The target is a phosphoglycerate mutase family protein from the Terrabacteria group, possibly a single domain of it: MQIYFIRHGRTQYNLEHRFQGGRADSPLVASGIDGAKAAGDYLRTTQFSAVYSSPQQRALDTAKYIVAANQWQPPIQIDDGLREFDFGDWDGKQEAEVQPQSYAQVIFTKPAEYRPELAGGGESYADFVTRTTSTLHRLIDQVGVASTQPLLIVSHGLVTTMTVKALMGVPVAELRAPFVVDGQVMKTVGHGIVDNDSLTVLSTTDNQHFELTTWNETGYLK

The starting design is a 64-residue minibinder: SEEARIRGFLESMADIYRQFLRALRRVLPHALKKGVSREELARRVRGVFEETFSQVEGIIRFYF

Predicted complex (target, then binder):
């Protein structure tokens, strides 16, 4: 079975460099909409076994553009387990607003040491990857791992990046660090995440062992 | 303060430098075991530098 991950299109908060996690949202900007349509065109002939979206509007809107272009017009299912990382009270704030706190640097460079009760609240990285990996395992079980039609997941930068890394055996301490697969580093943006409207693909035969077949594909975005 | 921002930035750079070295420790043994050319080795090492610099740009934006 293949699992396709799409990170939602660029949003207003992405342009403003605001935290945009599980408690905050903003609309897709024009380039984010164009990117979602381009991803949809790229995937137009792919027959998905199911399409799941985060409940957050930026992901759902992206999923709608992708499905609208798709030859098969699959229904979109919502799953709360696909929500972005919960930054707590930092959600919606500019990075500059939290930067003066001496603890703020930990969230981007020391994920195993990040304690949400000392920041804005919300999730630890360990709890986050437990949630997102458990969600993925459940969705794969619902579809059936033997399916020859891929599962599509439309969600977020941290959900995509850290679920893939965790399933590939990356420890919590390295979830923000460079990701090396088969002796080559995988490219990211910002604080170590995949691009908006990008495609990442995992494959599995047993819902336990995963192979990375595509990482952060953006060739269709112009 | 300006001094606090510079200090926080430098602490982040120390973390990123450790991450960079860890990535090289995974790239170099794989390349040597596969017997890749010097040109391919240089390309893989350059990839680690490029990814590290991309992450540094995010940290620069966070502090400045």
């Amino acid at each position: 079975m293949q699992i396709y991950f799409i990170r939602h299109g660029r949003t207003q908060y992405n342009l403003e460099h605001r935290f945009q996690g599980g408690r905050a949202d903003s609309p897709l900007v024009a380039s984010g909409i164009d990117g979602a349509k381009a991803a949809g065109d790229y995937l137009r002939t792919t027959q998905f076994s199911a399409v799941y979206s985060s409940p957050q509007q930026r992901a759902l809107d992206t999923a709608k553009y992708i499905v609208a272009a798709n030859q098969w017009q699959p229904p979109i299912q919502i799953d709360d387990g696909l929500r972005e990382f919960d930054f707590g009270d930092w959600d919606g704030k500019q990075e500059a607003e939290v930067q003066p706190q001496s603890y703020a640097q930990v969230i981007f460079t020391k994920p195993a040491e990040y304690r949400p009760e000392l920041a804005g609240g919300g999730e630890s990285y360990a709890d986050f990857v437990t949630r997102t990996t458990s969600t993925l395992h459940r969705l794969i079980d619902q579809v059936g791992v033997a399916s020859t039609q891929p599962l599509l997941i439309v969600s977020h930068g941290l959900v995509t990046t850290m679920t893939v890394k965790a399933l590939m055996g990356v420890p919590v301490a390295e979830l923000r660090a460079p990701f090396v697969v088969d002796g080559q580093v995988m490219k990211t943006v910002g604080h170590g995440i995949v691009d908006n409207d990008s495609l990442t693909v995992l494959s599995t035969t047993d819902n336990q062992h995963f192979e990375l077949t595509t990482w952060n594909e953006t060739g269709y975005l112009k | 303060s300006e001094e606090a921002r510079i200090r926080g930035f430098l602490e982040s750079m120390a973390d990123i430098y450790r991450q960079f070295l860890r990535a090289l420790r995974r790239v170099l043994p794989h390349a040597l075991k596969k017997g890749v050319s010097r040109e391919e080795l240089a390309r893989r090492v350059r990839g680690v530098f490029e990814e590290t610099f991309s992450q540094v740009e995010g940290i620069i934006r966070f502090y400045f």

The binder meets the target with two helices. The first runs past the target's helical Gln105 and Thr109 toward Glu174 and a long loop spanning Arg176 to Gly192. The second follows that loop back and ends near the target's Glu95, Ala104 and Phe108. Every structure and outcome here is computed, and none is measured. Each candidate is built from, and compared with, the best design so far, called the parent.

What happens when the binder takes D15Y, I16Y, H30Q and R43L together? Predicted affinity decreases sharply. Gln30 finds hydrogen bonds to the target's backbone at Asp182 and Gly183, but Leu43 cannot keep arginine's bond to the target's Gln184. Tyr15 bonds to the backbone of the target's Thr109 and loses touch with Lys110, while Tyr16 only grazes His191. The binder's Glu11 and Gln19 also lose hydrogen bonds, suggesting a disturbed first helix, though no single edit can be blamed.

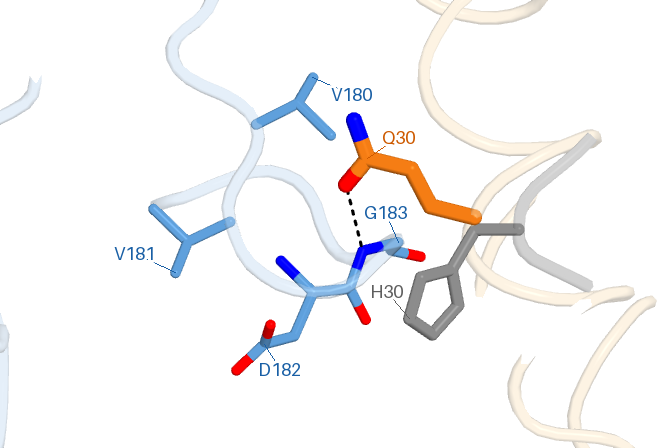
H30Q beside the target's Asp182 and Gly183, with the old side chain in gray, the new one in orange and target residues in blue. Here and below, any dashes link polar atoms that lie close in one sampled model; only those that persist from model to model count as bonds in the text.

How does F62N fare on its own? The modelled interaction gets much weaker. Near the end of the binder's second helix, Phe62 lies against the target's Glu95, Val98, Gln99, Ala104 and Phe108. Asparagine reaches only Gln99, with which it forms a hydrogen bond. That bond is probably a poor exchange for a broad ring covering nonpolar surface.

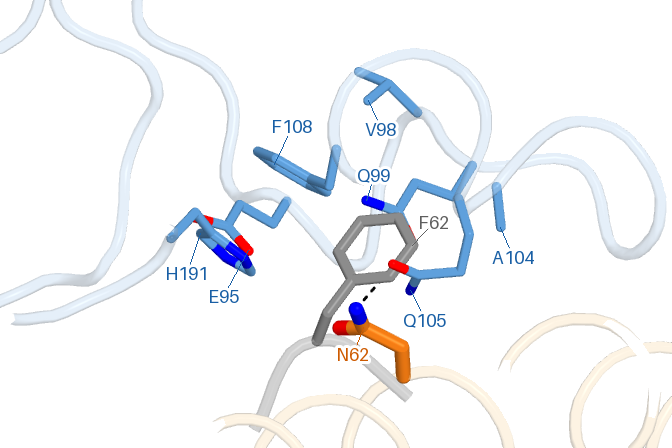
F62N among the target's Glu95, Val98, Gln99, Ala104 and Phe108.

What about combining E11W, R43M, I59P and R61L? Predicted affinity falls steeply, and the binder can no longer be placed with confidence. The edits remove side chains that hydrogen-bond to the target's Gln105, Gln184 and His17. They also put proline, which lacks a backbone amide hydrogen, into the second helix a turn before Phe62. A distorted helix is a plausible cause, but untested alone.

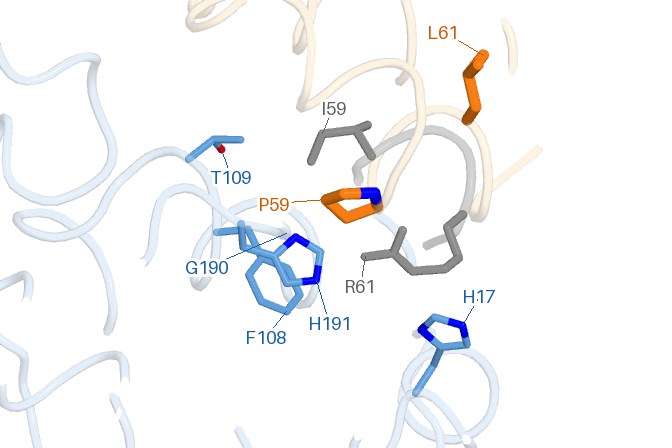
I59P and R61L near the target's His17, Phe108 and Thr109.

What does I16M do in the first helix? It makes the modelled interaction far weaker. Ile16 only brushes the target's Thr109, and methionine makes no lasting contact. On the other helix, the binder's Arg44, Glu51 and Phe62 each lose some packing. The contacts at position 16 do not explain so large an effect; perhaps isoleucine helps set the helices against each other.

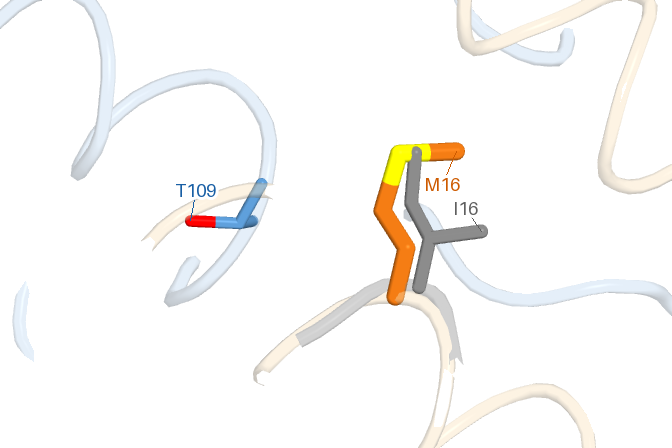
I16M next to the target's Thr109.

Where does F62Q leave the design? Its predicted affinity is much lower. Glutamine hydrogen-bonds to the backbone of the target's Glu95 but keeps none of the ring's packing. Two amides of different lengths have now given the same result, which suggests that this patch rewards nonpolar coverage more than an added hydrogen bond.

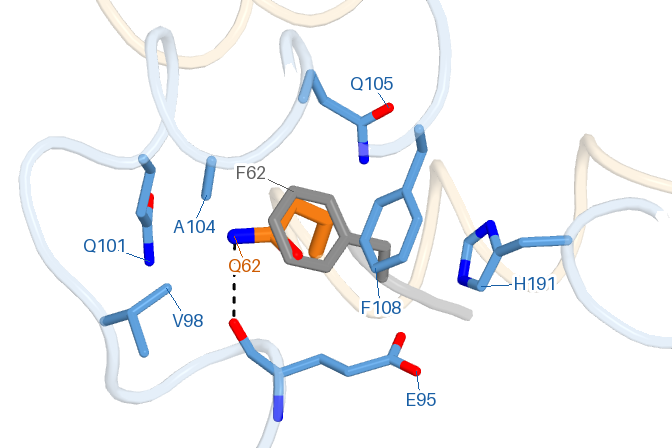
F62Q with the target's Glu95, Val98, Ala104 and Phe108.

And Q55R, in the second helix? Predicted affinity increases. Gln55 hovers at the target's long loop with little contact, whereas arginine hydrogen-bonds to the backbone of Arg176 and Ala177 and rests against Pro178. Its length and guanidinium donors suit exposed backbone carbonyls, apparently enough to outweigh the like charge of the target's nearby Lys165. The binder's Ala23 and Ile59 also gain packing. This candidate becomes the parent.

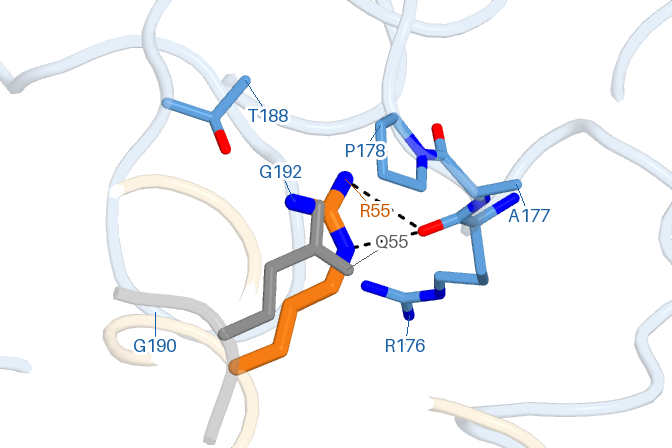
Q55R at the target's Arg176, Ala177 and Pro178.

What follows from G58V, a turn further along? The modelled interaction is about as strong as before. Glycine offers almost no contact, and valine fills space against the target's Phe108, Gly190 and His191. Meanwhile, the binder's Asp15 loses contact with the target's Lys110, and Gln19 loses its bond to the Thr109 backbone. The gains and losses may cancel, and the parent stays.

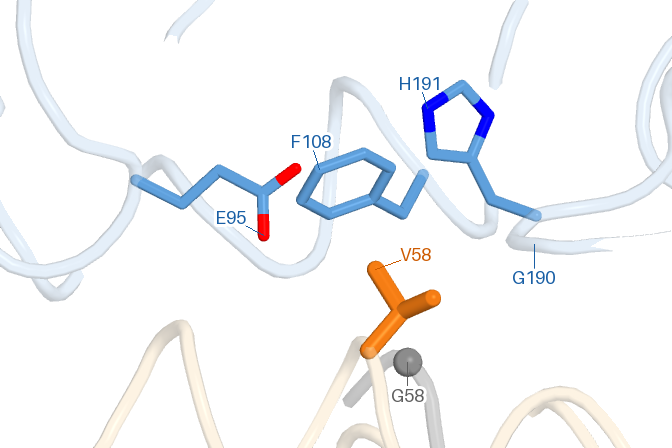
G58V facing the target's Phe108, Gly190 and His191.

How does the design respond to R5H, near the binder's amino terminus? Predicted affinity is essentially unchanged. Arg5 has no persistent partner, while histidine hydrogen-bonds to the target's Gln99. A bond at the rim probably gains little over the bonds both groups could make with water. The edit is not kept.

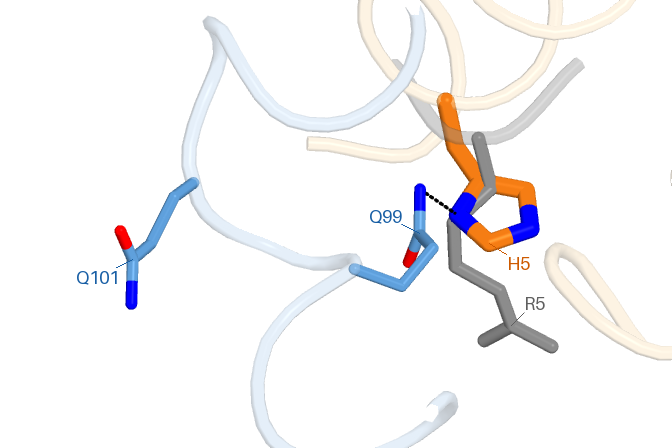
R5H near the target's Gln99 and Gln101.

Suppose E11I, S12N, R61S and F62R arrive together? The modelled interaction weakens greatly. Ile11 still touches the target's Gln105 but cannot hydrogen-bond to it, and Asn12 stays as marginal as serine was. Ser61 gives up a hydrogen bond to the target's His17 and a salt bridge to Glu95. Arg62 reaches the target's Phe108 but leaves Val98 and Ala104. The result agrees with the earlier edits at 62, although four changes share it.

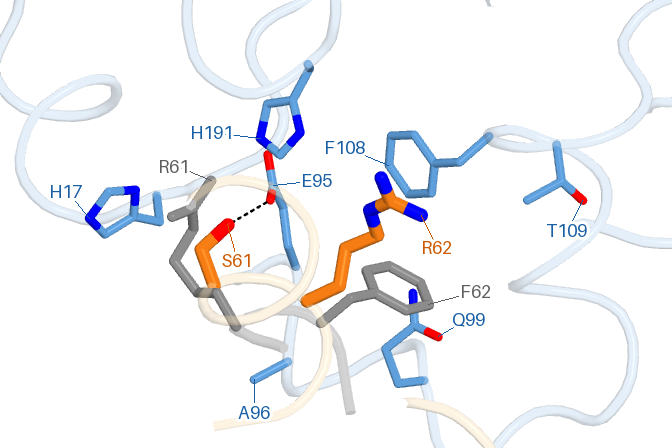
F62R and R61S near the target's His17, Glu95, Gln99 and Phe108.

What is the effect of R43N alone? Predicted affinity holds about level. In this parent, the binder's Arg43 only skims the target's Gln184, and asparagine makes no regular contact. The hydrogen bond seen in the starting design has already gone, so there seems little left to lose. The parent is retained.

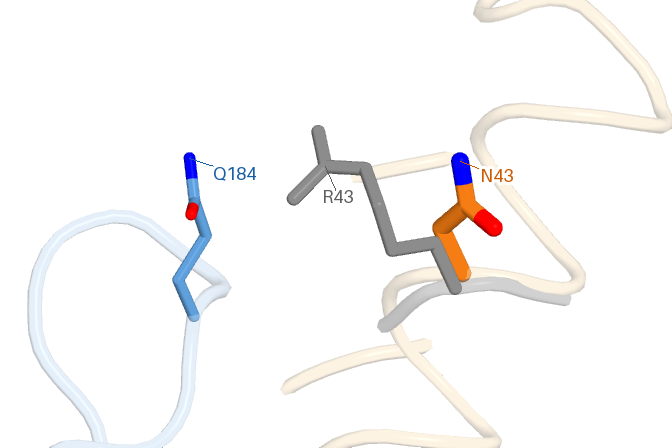
R43N beside the target's Gln184.

What comes of pairing H30Y with G58A? The modelled interaction gets stronger. Tyr30 lies on the target's Asp182 and Gly183, as histidine did, and the binder's Arg44 gains hydrogen bonds to their backbone. Ala58 sets a methyl group against the target's Gly190 and His191. Alanine also favors a helix more than glycine or valine does, which may matter, given that valine brought no gain. The credit cannot be divided, and both edits pass into the new parent.

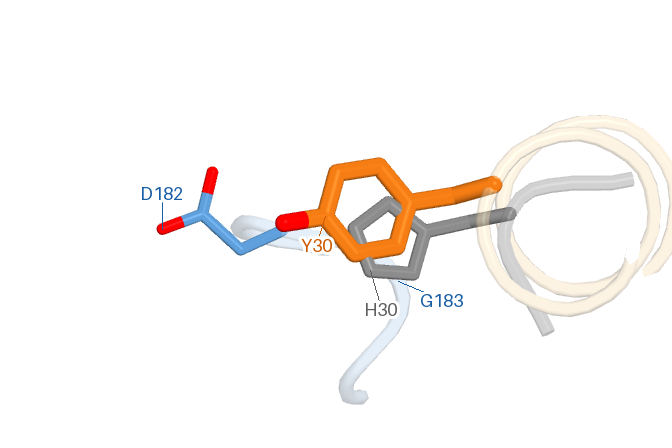
H30Y against the target's Asp182 and Gly183.

Now what of D15N, R43M, V48I and E51K? Predicted affinity drops a long way, with no dependable binding pose. In the parent, Glu51 packs along the target's Pro178, Val185, Lys187 and Thr188, and hydrogen-bonds to both the side chain and backbone of Thr188. Lysine cannot accept those bonds and would bring positive charge near Lys187. That is a reasonable suspect, but Asp15 and Val48 are interface residues too, touching the target's Thr109 and Val185 respectively.

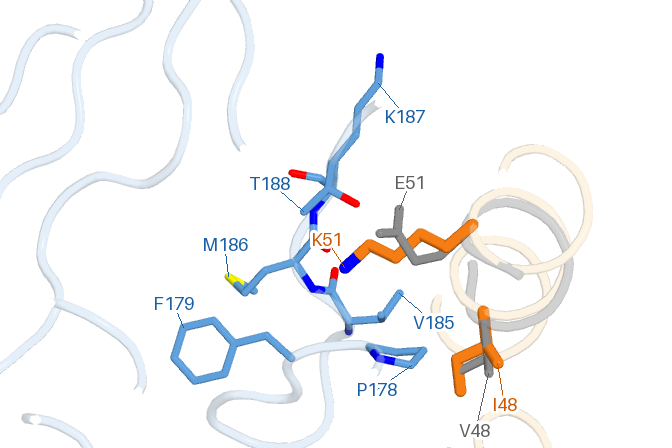
E51K and V48I near the target's Val185, Lys187 and Thr188, with the variant laid onto the earlier design's pose.

How do E11G, V27I, E51K and F62N fare as a set? The modelled interaction is far weaker, and the binder's position is uncertain. F62N was costly alone, so this says little more about Lys51. Gly11 also removes a side chain bonded to the target's Gln105, and Ile27 adds bulk where valine meets Val180 and Gly183.

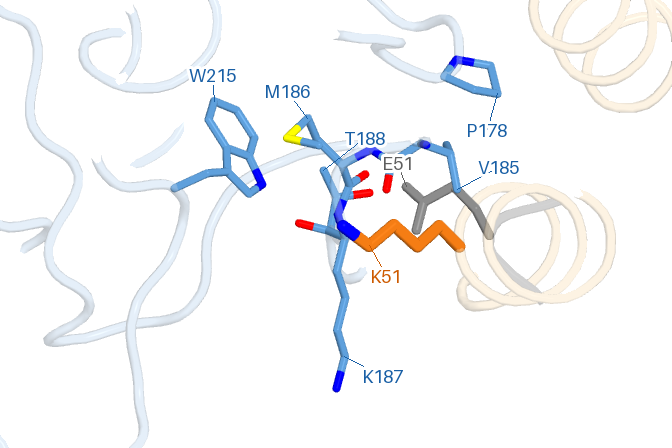
E51K near the target's Lys187 and Thr188, with the variant superimposed on the earlier design's pose.

What do Q19N, Y30S, R61I and F62R produce? Predicted affinity decreases. Asn19 preserves glutamine's contacts with the target's Thr109 and Ala177, and Ile61 still touches His17. Ser30, however, barely reaches the turn that tyrosine covered, and Arg62 lacks the ring's contacts with the target's Val98, Gln99 and Phe108. The binder's Arg22 also loses its salt bridge to the target's Glu174. Removing two aromatic contacts is a likely contributor.

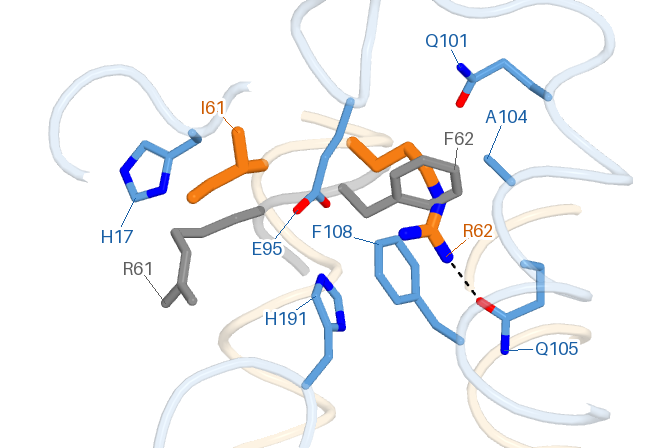
F62R and R61I near the target's His17, Glu95, Ala104 and Gln105.

What happens with A4E, E11S, R26K and P29A, all in the first helix? Predicted affinity increases. Ser11 keeps the hydrogen bond to the target's Gln105, Lys26 keeps the packing on Val180, and positions 4 and 29 have no stable target contact before or after. The binder's Arg22 and Val27 even lose some packing, so contacts do not explain the gain. Replacing proline may steady the helix, but that edit is not isolated. All four are carried forward.

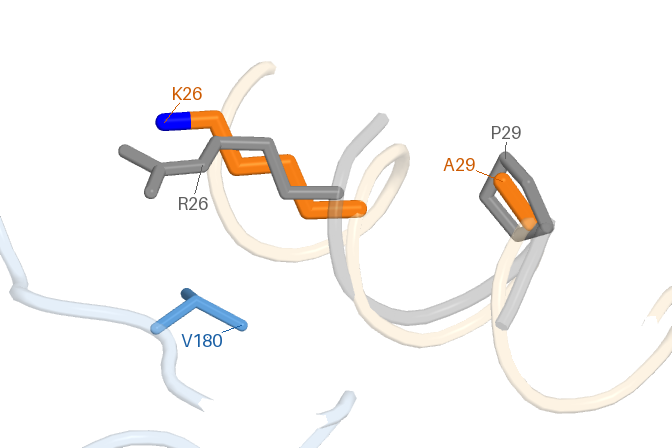
R26K and P29A near the target's Val180.

What if the binder then takes Q19G, R38E, R46Q and E51D? The modelled interaction becomes much weaker. Gly19 loses glutamine's bond to the target's Thr109 backbone and its packing on Ala177 and Pro178. Asp51 keeps the negative charge but none of glutamate's contacts, hinting that reach matters as well. Positions 38 and 46 stay clear of the target in both designs.

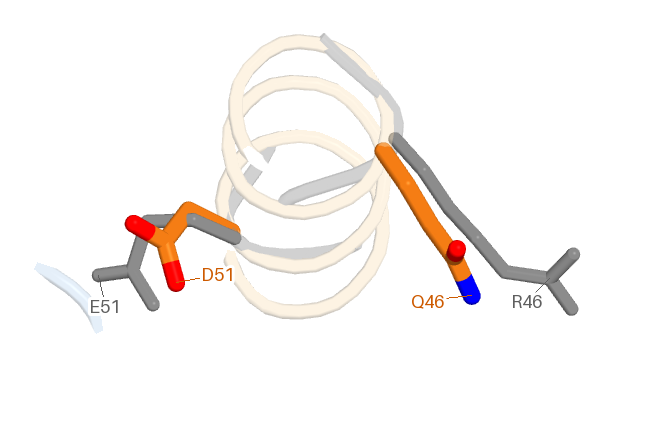
E51D and R46Q, with the old binder laid onto the new pose and no target residue close enough to be drawn.

And how do R44Q, E51R, R61M and F62M turn out? There is a large decrease in predicted affinity. Gln44 trades backbone bonds at the target's Asp182 and Gly183 for one at Val185. Arg51 keeps a bond to the target's Thr188 backbone but loses the one to its side chain, and the binder's Arg55 loses its contacts with Ala177 and Pro178. Met61 scarcely reaches the target's His17, while Met62 preserves most of the ring's contacts. A loosened hold on the long loop may be part of the cause, and the parent stands.

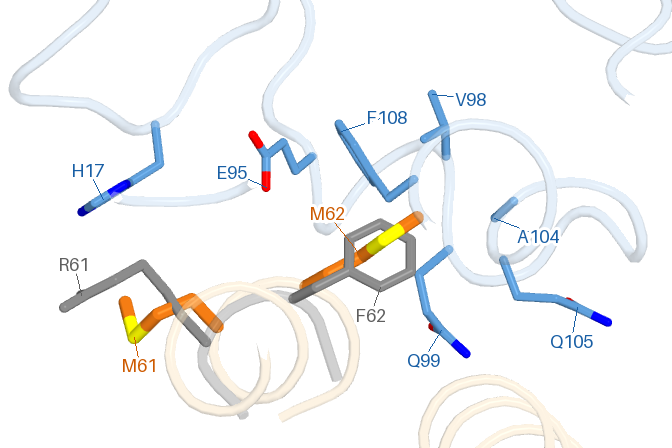
F62M and R61M near the target's His17, Glu95, Ala104 and Phe108.

The best design overall carries Q55R, H30Y, G58A, A4E, E11S, R26K and P29A. Its interface is modelled with confidence, and its predicted affinity is far above that of the starting design: SEEERIRGFLSSMADIYRQFLRALRKVLAYALKKGVSREELARRVRGVFEETFSRVEAIIRFYF

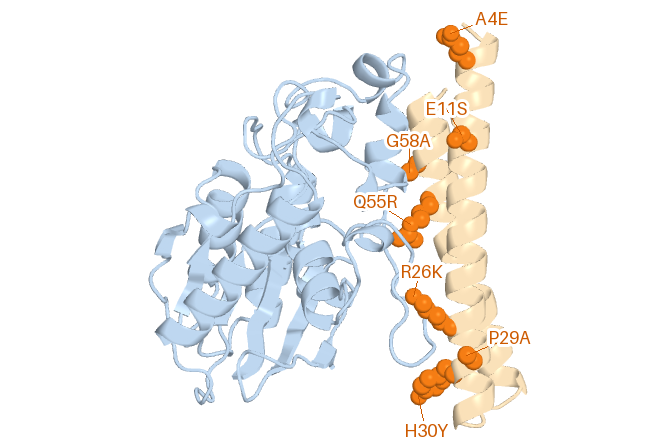
The final complex, with the target in pale blue, the binder in pale orange and side chains that differ from the start as orange spheres.

For this target, the predictions favor a binder that holds both the helical patch and the long loop. The clearest evidence supports phenylalanine at binder position 62, against the target's Ala104 and Phe108, and arginine at 55, bonding to the backbone of Arg176 and Ala177. Glutamate at 51 appears suited to the target's Thr188, although its replacements always came with other edits.

Around these, the favored design sets Tyr30 and Arg44 at the target's Asp182 and Gly183, a small Ala58 against Gly190 and His191, and nonpolar Val48 on Val185. Its polar Ser11, Asp15 and Gln19 hydrogen-bond to the target's Gln105 and Thr109, and its Arg22 pairs with Glu174. The predictions argue against polar side chains at binder position 62 and methionine in place of Ile16, and less directly against shortening or reversing the charge of Glu51, or putting proline in the helices. Edits at rim positions 5 and 43, made alone, leave predicted affinity about where it was.